Side-chain substitutions in a minibinder against a Trichosporonaceae NAD(P)-binding protein

The binder covered a largely nonpolar surface of an NAD(P)-binding protein from Trichosporonaceae, made up of an N-terminal helix, a β-strand and a later helix, with charged residues around the rim. The starting design, an 83-residue minibinder, paired its third strand with the target strand and laid its other strands and its helix against the flanking helices. All structures and binding effects described here were computed from models, and none was measured.

Target: MRAHAVFIGLKHGLKAFLDSPSKGKGCSVIIISSVAGLQGVPLISPYTASKFAVRGLAAIASQEYGKFGIRVNAICPGFIETPFSMQHPELLDAMKEKASLQRLGSPKHIANAALFLASDAGDFCTGTTLKVDGGISNWY

Starting design: DDDDDDDDVDDLPSEYFHGFTHDDPFDGLSLRVDAEEDDDGNKTYVAPFQVKVGGKPRNVIIIADYEDIFLLLRILLSLLLRR

The two are predicted to dock like this:
Amino acid sequence: MRAHAVFIGLKHGLKAFLDSPSKGKGCSVIIISSVAGLQGVPLISPYTASKFAVRGLAAIASQEYGKFGIRVNAICPGFIETPFSMQHPELLDAMKEKASLQRLGSPKHIANAALFLASDAGDFCTGTTLKVDGGISNWY
Amino acid sequence: DDDDDDDDVDDLPSEYFHGFTHDDPFDGLSLRVDAEEDDDGNKTYVAPFQVKVGGKPRNVIIIADYEDIFLLLRILLSLLLRR
């Protein structure tokens, strides 16, 4: 269900790239997924299912639109520091302990990953999932 | 049964990508987040942005679902502040 709205946004974005003067060359799409899209997370099954599905959308679109020079990738953030998460310090400590780096990520970490995927440095990356999670275990 | 004559649902194509037409919104000076909605009311946010690394601008679209809108906005702010 939630993946359907992502599919619509993806379709419209890809069309806009193809309609542009470059005809998509050098363009890319980044879909924000989650580590929940790499492993099950109890108690949030619809969220988890949608995050798995959007990774599949990235892989499919990358295969279909690669011939135009359009790259499509997903980022899987782990636990990211937000105003909401800062209001629950006991949960924050538990989440830090799950990450190998023993800390939460920040939006800047995700922005840096997006910059890599979208720039010349990521020009051979398409259809991939980039985990940016400080080393949260248990995904295979 | 909801009484809707929803003829406008069909087509919202160019509204998300006004920035591709003339005043290059991938210039990094505009922050734009457009919403796409499916038939069940689920929303996706689509944010066009231009990445400039080493002077080679590239157009990118970042897509996030409803529950990640605040993360998306903070990502975009971080990207914008790098200019």
């Amino acid at each position: 269900m939630r993946a359907h709205a992502v599919f619509i946004g993806l379709k419209h974005g890809l069309k806009a790239f193809l309609d542009s003067p470059s005809k998509g060359k050098g363009c890319s799409v980044i879909i924000i997924s989650s580590v929940a899209g790499l492993q099950g997370v109890p108690l949030i099954s619809p969220y988890t299912a949608s995050k798995f599905a959007v990774r599949g959308l990235a892989a499919i679109a990358s295969q279909e639109y690669g011939k135009f020079g359009i790259r499509v990738n997903a980022i899987c953030p782990g636990f990211i520091e937000t105003p909401f998460s800062m209001q629950h310090p006991e949960l924050l400590d538990a989440m830090k302990e799950k990450a190998s780096l023993q800390r939460l990520g920040s939006p800047k970490h995700i922005a840096n990953a997006a910059l890599f995927l979208a720039s010349d440095a990521g020009d051979f990356c398409t259809g991939t999932t980039l985990k940016v999670d400080g080393g949260i275990s248990n995904w295979y | 049964d909801d009484d809707d004559d929803d003829d406008d649902v069909d087509d919202l194509p160019s509204e998300y990508f006004h920035g591709f037409t003339h005043d290059d919104p991938f210039d990094g000076l505009s922050l734009r987040v457009d919403a796409e909605e499916d038939d069940d009311g689920n929303k996706t946010y689509v944010a066009p942005f231009q990445v400039k690394v080493g002077g080679k601008p590239r157009n990118v679209i970042i897509i996030a679902d409803y529950e990640d809108i605040f993360l998306l906005l903070r990502i975009l702010l971080s990207l914008l502040l790098r200019r």

Substitutions were made in the binder, and residues of the other chain are marked as the target's. Each variant was compared with the reference, the best design up to that point.

1. N59->S was modeled, and it appeared to leave binding unaffected. Both residues at this third-strand position formed a backbone hydrogen bond with target S28, a pairing that does not require a particular side chain. The starting design remained the reference.

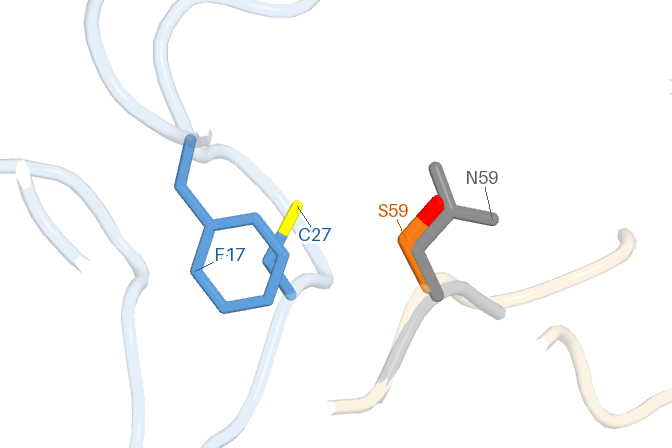
N59->S near target F17 and C27, with the old side chain gray, the new one orange and target residues blue. Here and below, any dashes link polar atoms that lie close in one sampled model; only those that persist from model to model count as bonds in the text.

2. E36->R + R58->Y + L71->Y seemed to diminish predicted affinity. In the first strand, R36 lacked the hydrogen bond from E36 to target H12. In the third, neutral Y58 could not keep the salt bridges from R58 to target D120 and D123. Y71, in the helix, added contacts with target T82 and P83, and the binder shifted. The lost polar bonds were a plausible cause, and the variant was dropped.

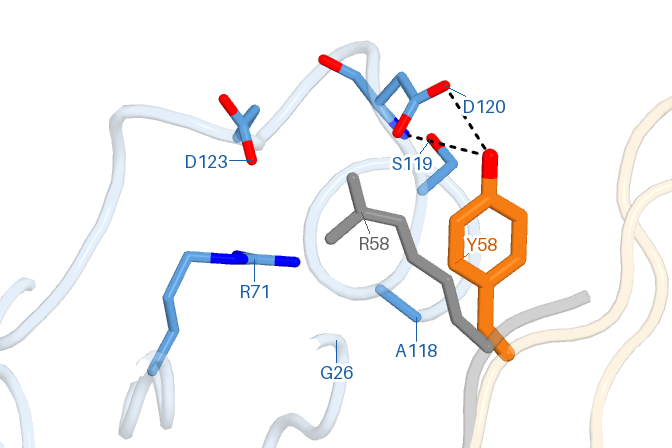
R58->Y with target R71, A118, S119, D120 and D123.

3. Under F17->N + T44->M + I62->W, modeled binding was worse. Binder F17, in a loop, had rested against target H12, G13 and A16, whereas N17 found no lasting partner. M44 touched target V6 but no longer A5, and W62 extended from target I32 to I30 and A114. The binder moved, perhaps to accommodate the larger side chains, and none of the substitutions was kept.

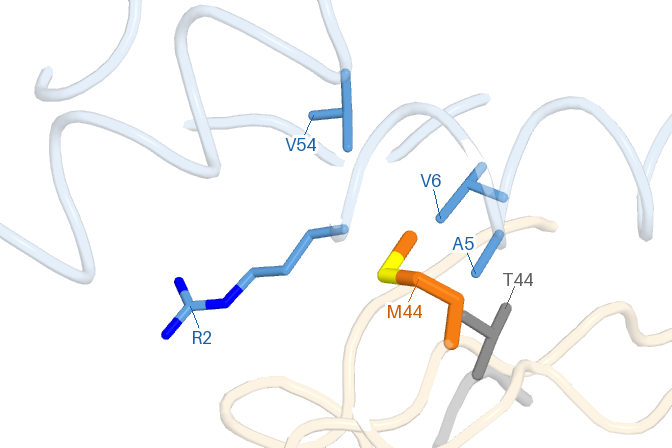
T44->M with target R2, A5, V6 and V54.

4. The T44->A substitution enhanced predicted affinity. This second-strand residue gave up a hydrogen bond to the backbone of target V6 but stayed against target A5 and V6, and binder I63 now reached that valine too. A methyl group probably fitted the nonpolar helix face more snugly than the branched, polar threonine. The variant became the reference.

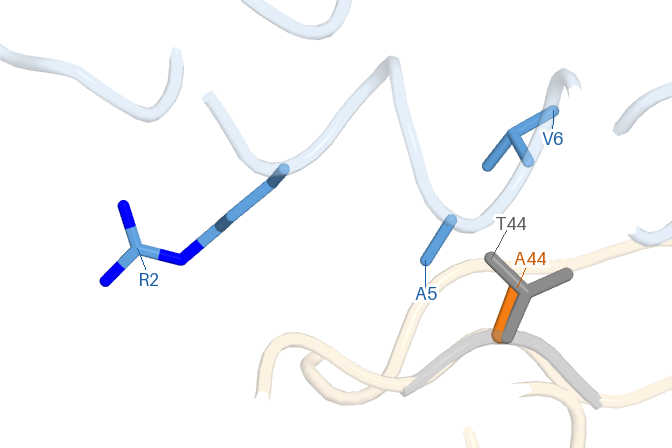
T44->A with target R2, A5 and V6.

5. Modeling E67->D suggested no effect on binding. The shorter acid, in the loop after the third strand, retained both the salt bridge to target R2 and the contact with target Y47. Either length apparently placed the charge adequately, and the reference was unchanged.

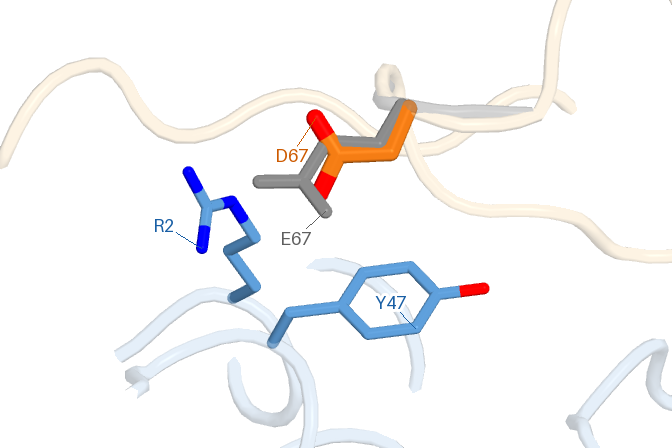
E67->D with target R2 and Y47.

6. A44->S + R58->N + D65->Y seemed to diminish computed affinity greatly. S44 added a hydrogen bond to the backbone of target A5, but N58 forfeited the salt bridges to target D120 and D123. Y65, in the third strand, lodged among target R2, A3, V6, S50, K51 and V54, replacing a salt bridge to that lysine. The new packing probably did not repay the lost charge pairs, and the variant was rejected.

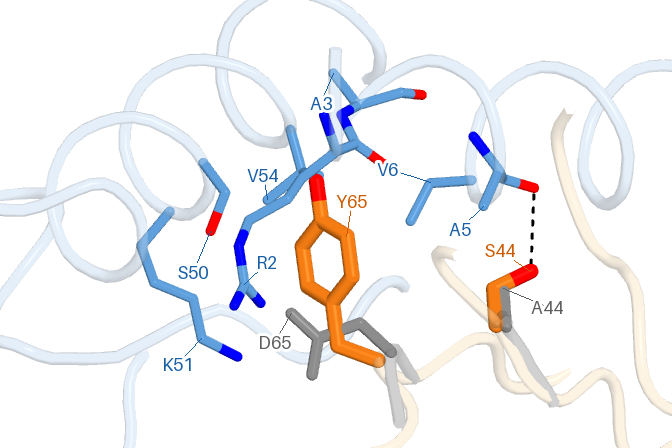
D65->Y and A44->S with target A5, V6, S50, K51 and V54.

7. Under E36->L, predicted binding was essentially unaffected. Leucine kept the contact with target I8 but lost target G9 and the hydrogen bond to target H12, so that bond appeared dispensable. New hydrogen bonds from binder D38 and N42 to target H4 and M1, respectively, may have compensated. E36 was retained.

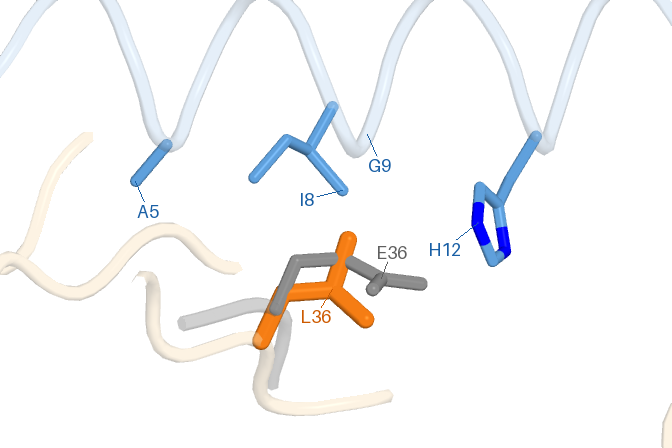
E36->L with target I8, G9 and H12.

8. The L12->E substitution was neutral with respect to predicted affinity. Neither side chain at this loop position made sustained contact with the target, which probably explained why even a new charge was tolerated. The reference stood.

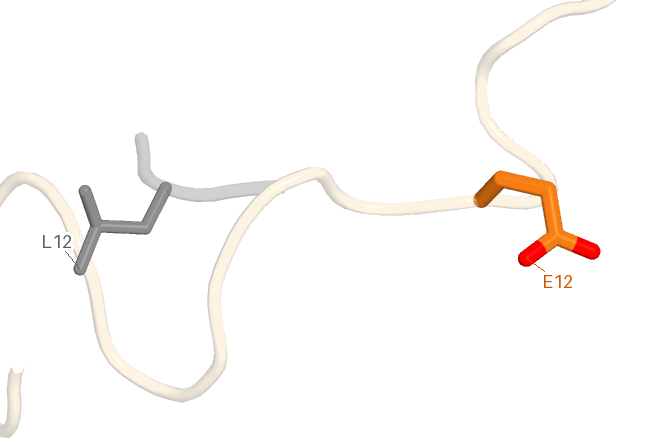
L12->E, with the old binder laid onto the new pose and no target residue close enough to draw.

9. N59->L, when modeled, appeared to leave binding unchanged. Leucine preserved the backbone bond to target S28 and added packing against target F17 and C27, while binder V51 and R58 lost some contacts. As with serine, the main chain seemed to matter more than the side chain, and N59 stayed.

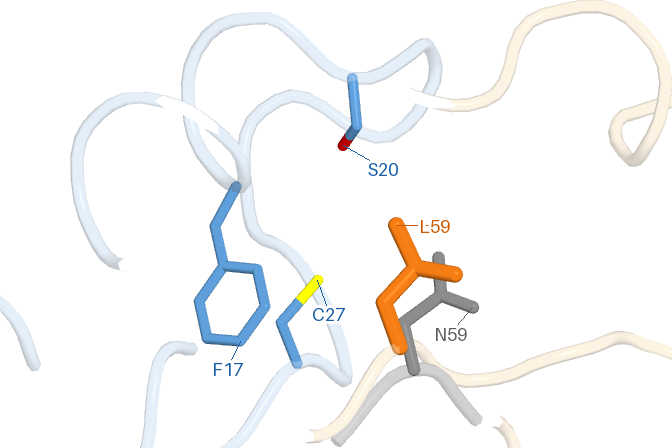
N59->L with target F17, S20 and C27.

10. D34->T + Y66->Q + E67->D seemed to enhance predicted affinity. Position 34, in the first strand, stayed clear of the target. In the loop, Q66 reached target R2, which Y66 had not steadily touched, and D67 maintained the salt bridge to it. Because E67->D alone had been neutral, the new glutamine contact was a plausible explanation, although it was never tested separately. All three substitutions entered the reference.

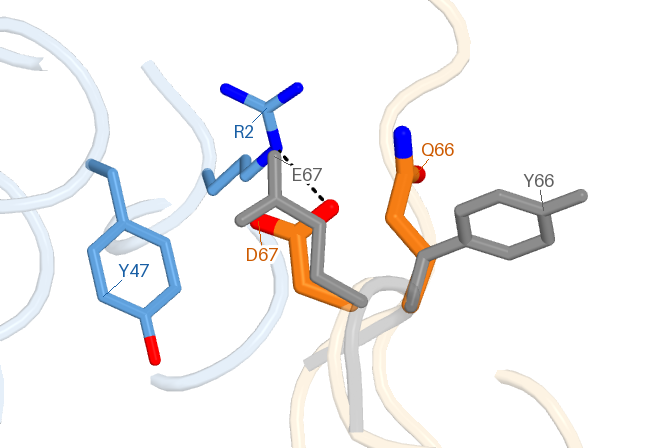
E67->D and Y66->Q with target R2 and Y47.

11. Under D3->K, computed binding was about the same. This reversal of charge lay in the binder's N-terminal loop, where neither residue had a regular partner on the target. It was not carried forward.

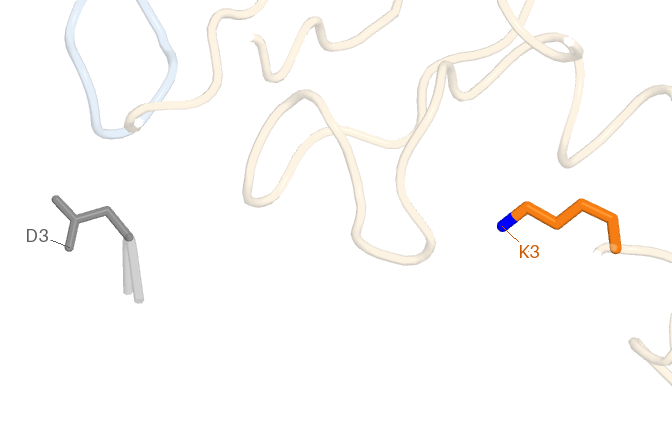
D3->K, with the old binder laid onto the new pose and no target residue within drawing range.

12. The P48->R + I61->A + S78->E substitutions enhanced predicted affinity. R48, in the second strand, met target A16, which proline had not engaged. A61 lost contact with target G13 but kept target F17 and the backbone bonds to target S28 and I30. In the helix, S78 had only grazed target K108 and A111, whereas E78 lay against both, bringing an acid near the lysine. The longer side chains may have extended the interface while alanine eased the fit between the strands. Their separate shares were unknown, and the three passed into the reference together.

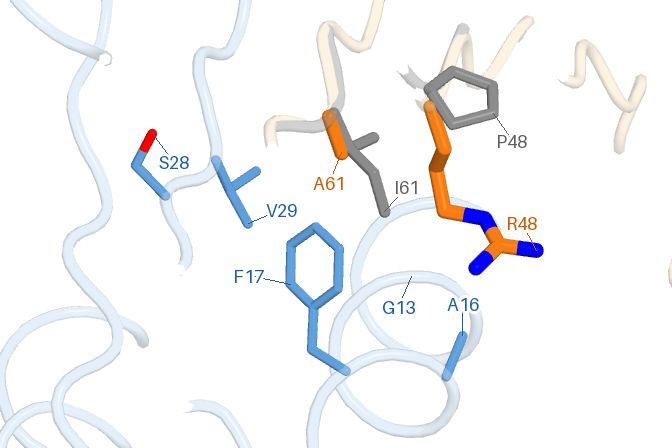
I61->A and P48->R with target G13, A16, F17, S28 and V29.

13. The model of N59->Y + A61->V + R82->K indicated impaired binding. Y59 added a backbone bond to target G26, and V61 gained contact with target V29. In the helix, however, R82 had hydrogen-bonded to target N112 and lain along target L115, and K82 did neither. Lysine preserves the charge but lacks arginine's broad guanidinium group, which may have mattered, as may the added bulk in the strand. The reference was kept.

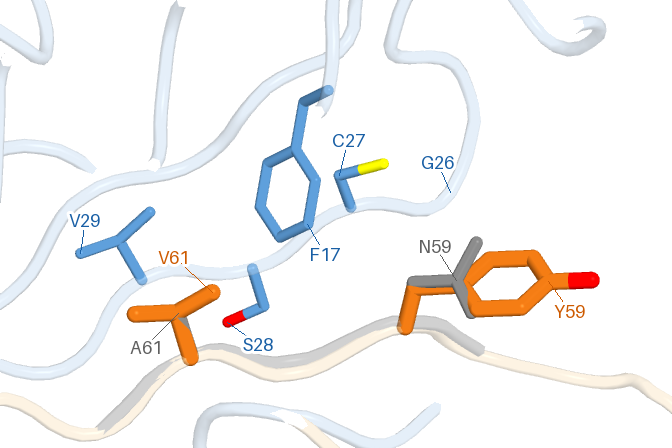
A61->V and N59->Y with target F17, G26, C27, S28 and V29.

14. R58->P + I63->V + L71->H seemed to diminish modeled affinity sharply. Proline, which is poorly suited to strands, removed the salt bridges to target D120 and D123. V63 kept its backbone bonds and the contact with target V6 but fell short of target L10 and V29. H71 exchanged target P107 for P77 and I80. Lost charge pairing and looser nonpolar packing could both have contributed, and the variant was discarded.

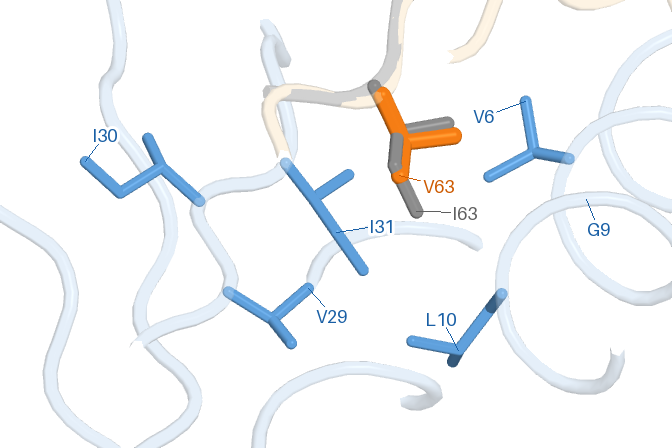
I63->V with target V6, L10, V29, I30 and I31.

15. Under I62->L, predicted binding was unaffected. Leucine stayed against target I32 and also touched target I30. This side of the third strand apparently accepted either aliphatic isomer, and I62 remained.

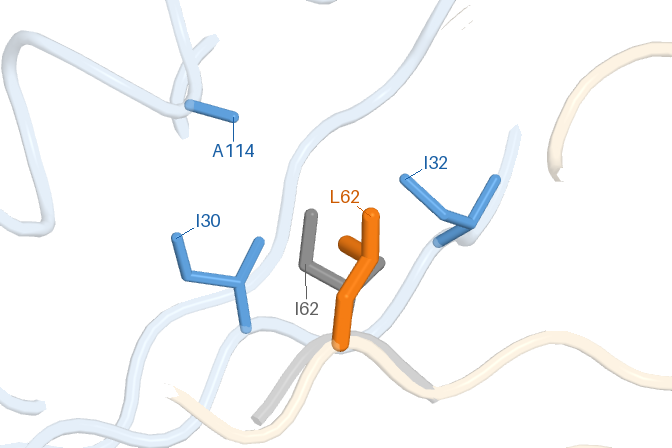
I62->L with target I30, I32 and A114.

16. The N42->W + R48->V + Q66->D substitutions reduced predicted affinity. W42, in the second strand, still lay against target M1 and R2 but lacked the hydrogen bond from N42 to that arginine. V48 touched target F17 instead of A16, and the shorter D66 lost contact with target R2 despite its complementary charge. A weaker hold on the arginine was one possible cause, and the variant was not adopted.

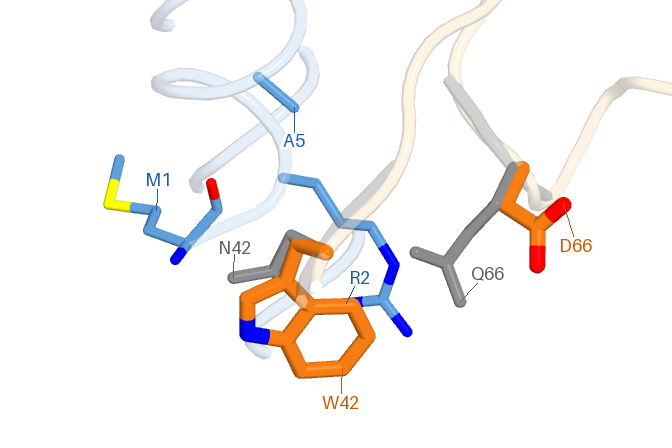
N42->W and Q66->D with target M1, R2 and A5.

The best design overall was variant 12, carrying D34->T + T44->A + P48->R + I61->A + Y66->Q + E67->D + S78->E. It was predicted to bind far better than the starting design, and its interface was modeled with confidence.

Final design: DDDDDDDDVDDLPSEYFHGFTHDDPFDGLSLRVTAEEDDDGNKAYVARFQVKVGGKPRNVAIIADQDDIFLLLRILLELLLRR

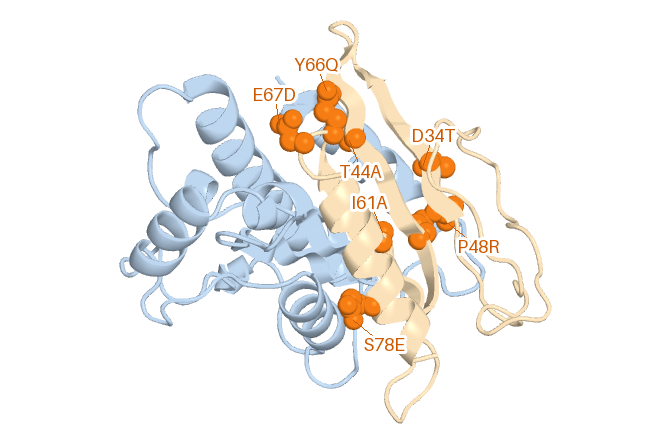
The final complex, with the target pale blue, the binder pale orange and side chains that differ from the start as orange spheres.

The predictions favored a binder whose positions 59, 61 and 63 paired through the backbone with target S28, I30 and I32, surrounded by closely fitted nonpolar side chains. These included alanine at 44 against target A5 and V6, isoleucine or leucine at 62, isoleucine at 63, and the unvaried I75 and L79 against the later target helix. Position 59 tolerated serine or leucine, while A61 was favored in combination with R48 and E78.

At the rim, the favored designs had arginine at 58 for target D120 and D123, arginine at 82 for target N112, and aspartates at 65 and 68 for target K51. Target R2 was best served by N42, Q66 and either acid at 67. On this evidence, the changes to avoid were removing those charge pairs, shortening I63, and placing bulky residues at 44, 62 or 65, although each was tested only alongside other substitutions.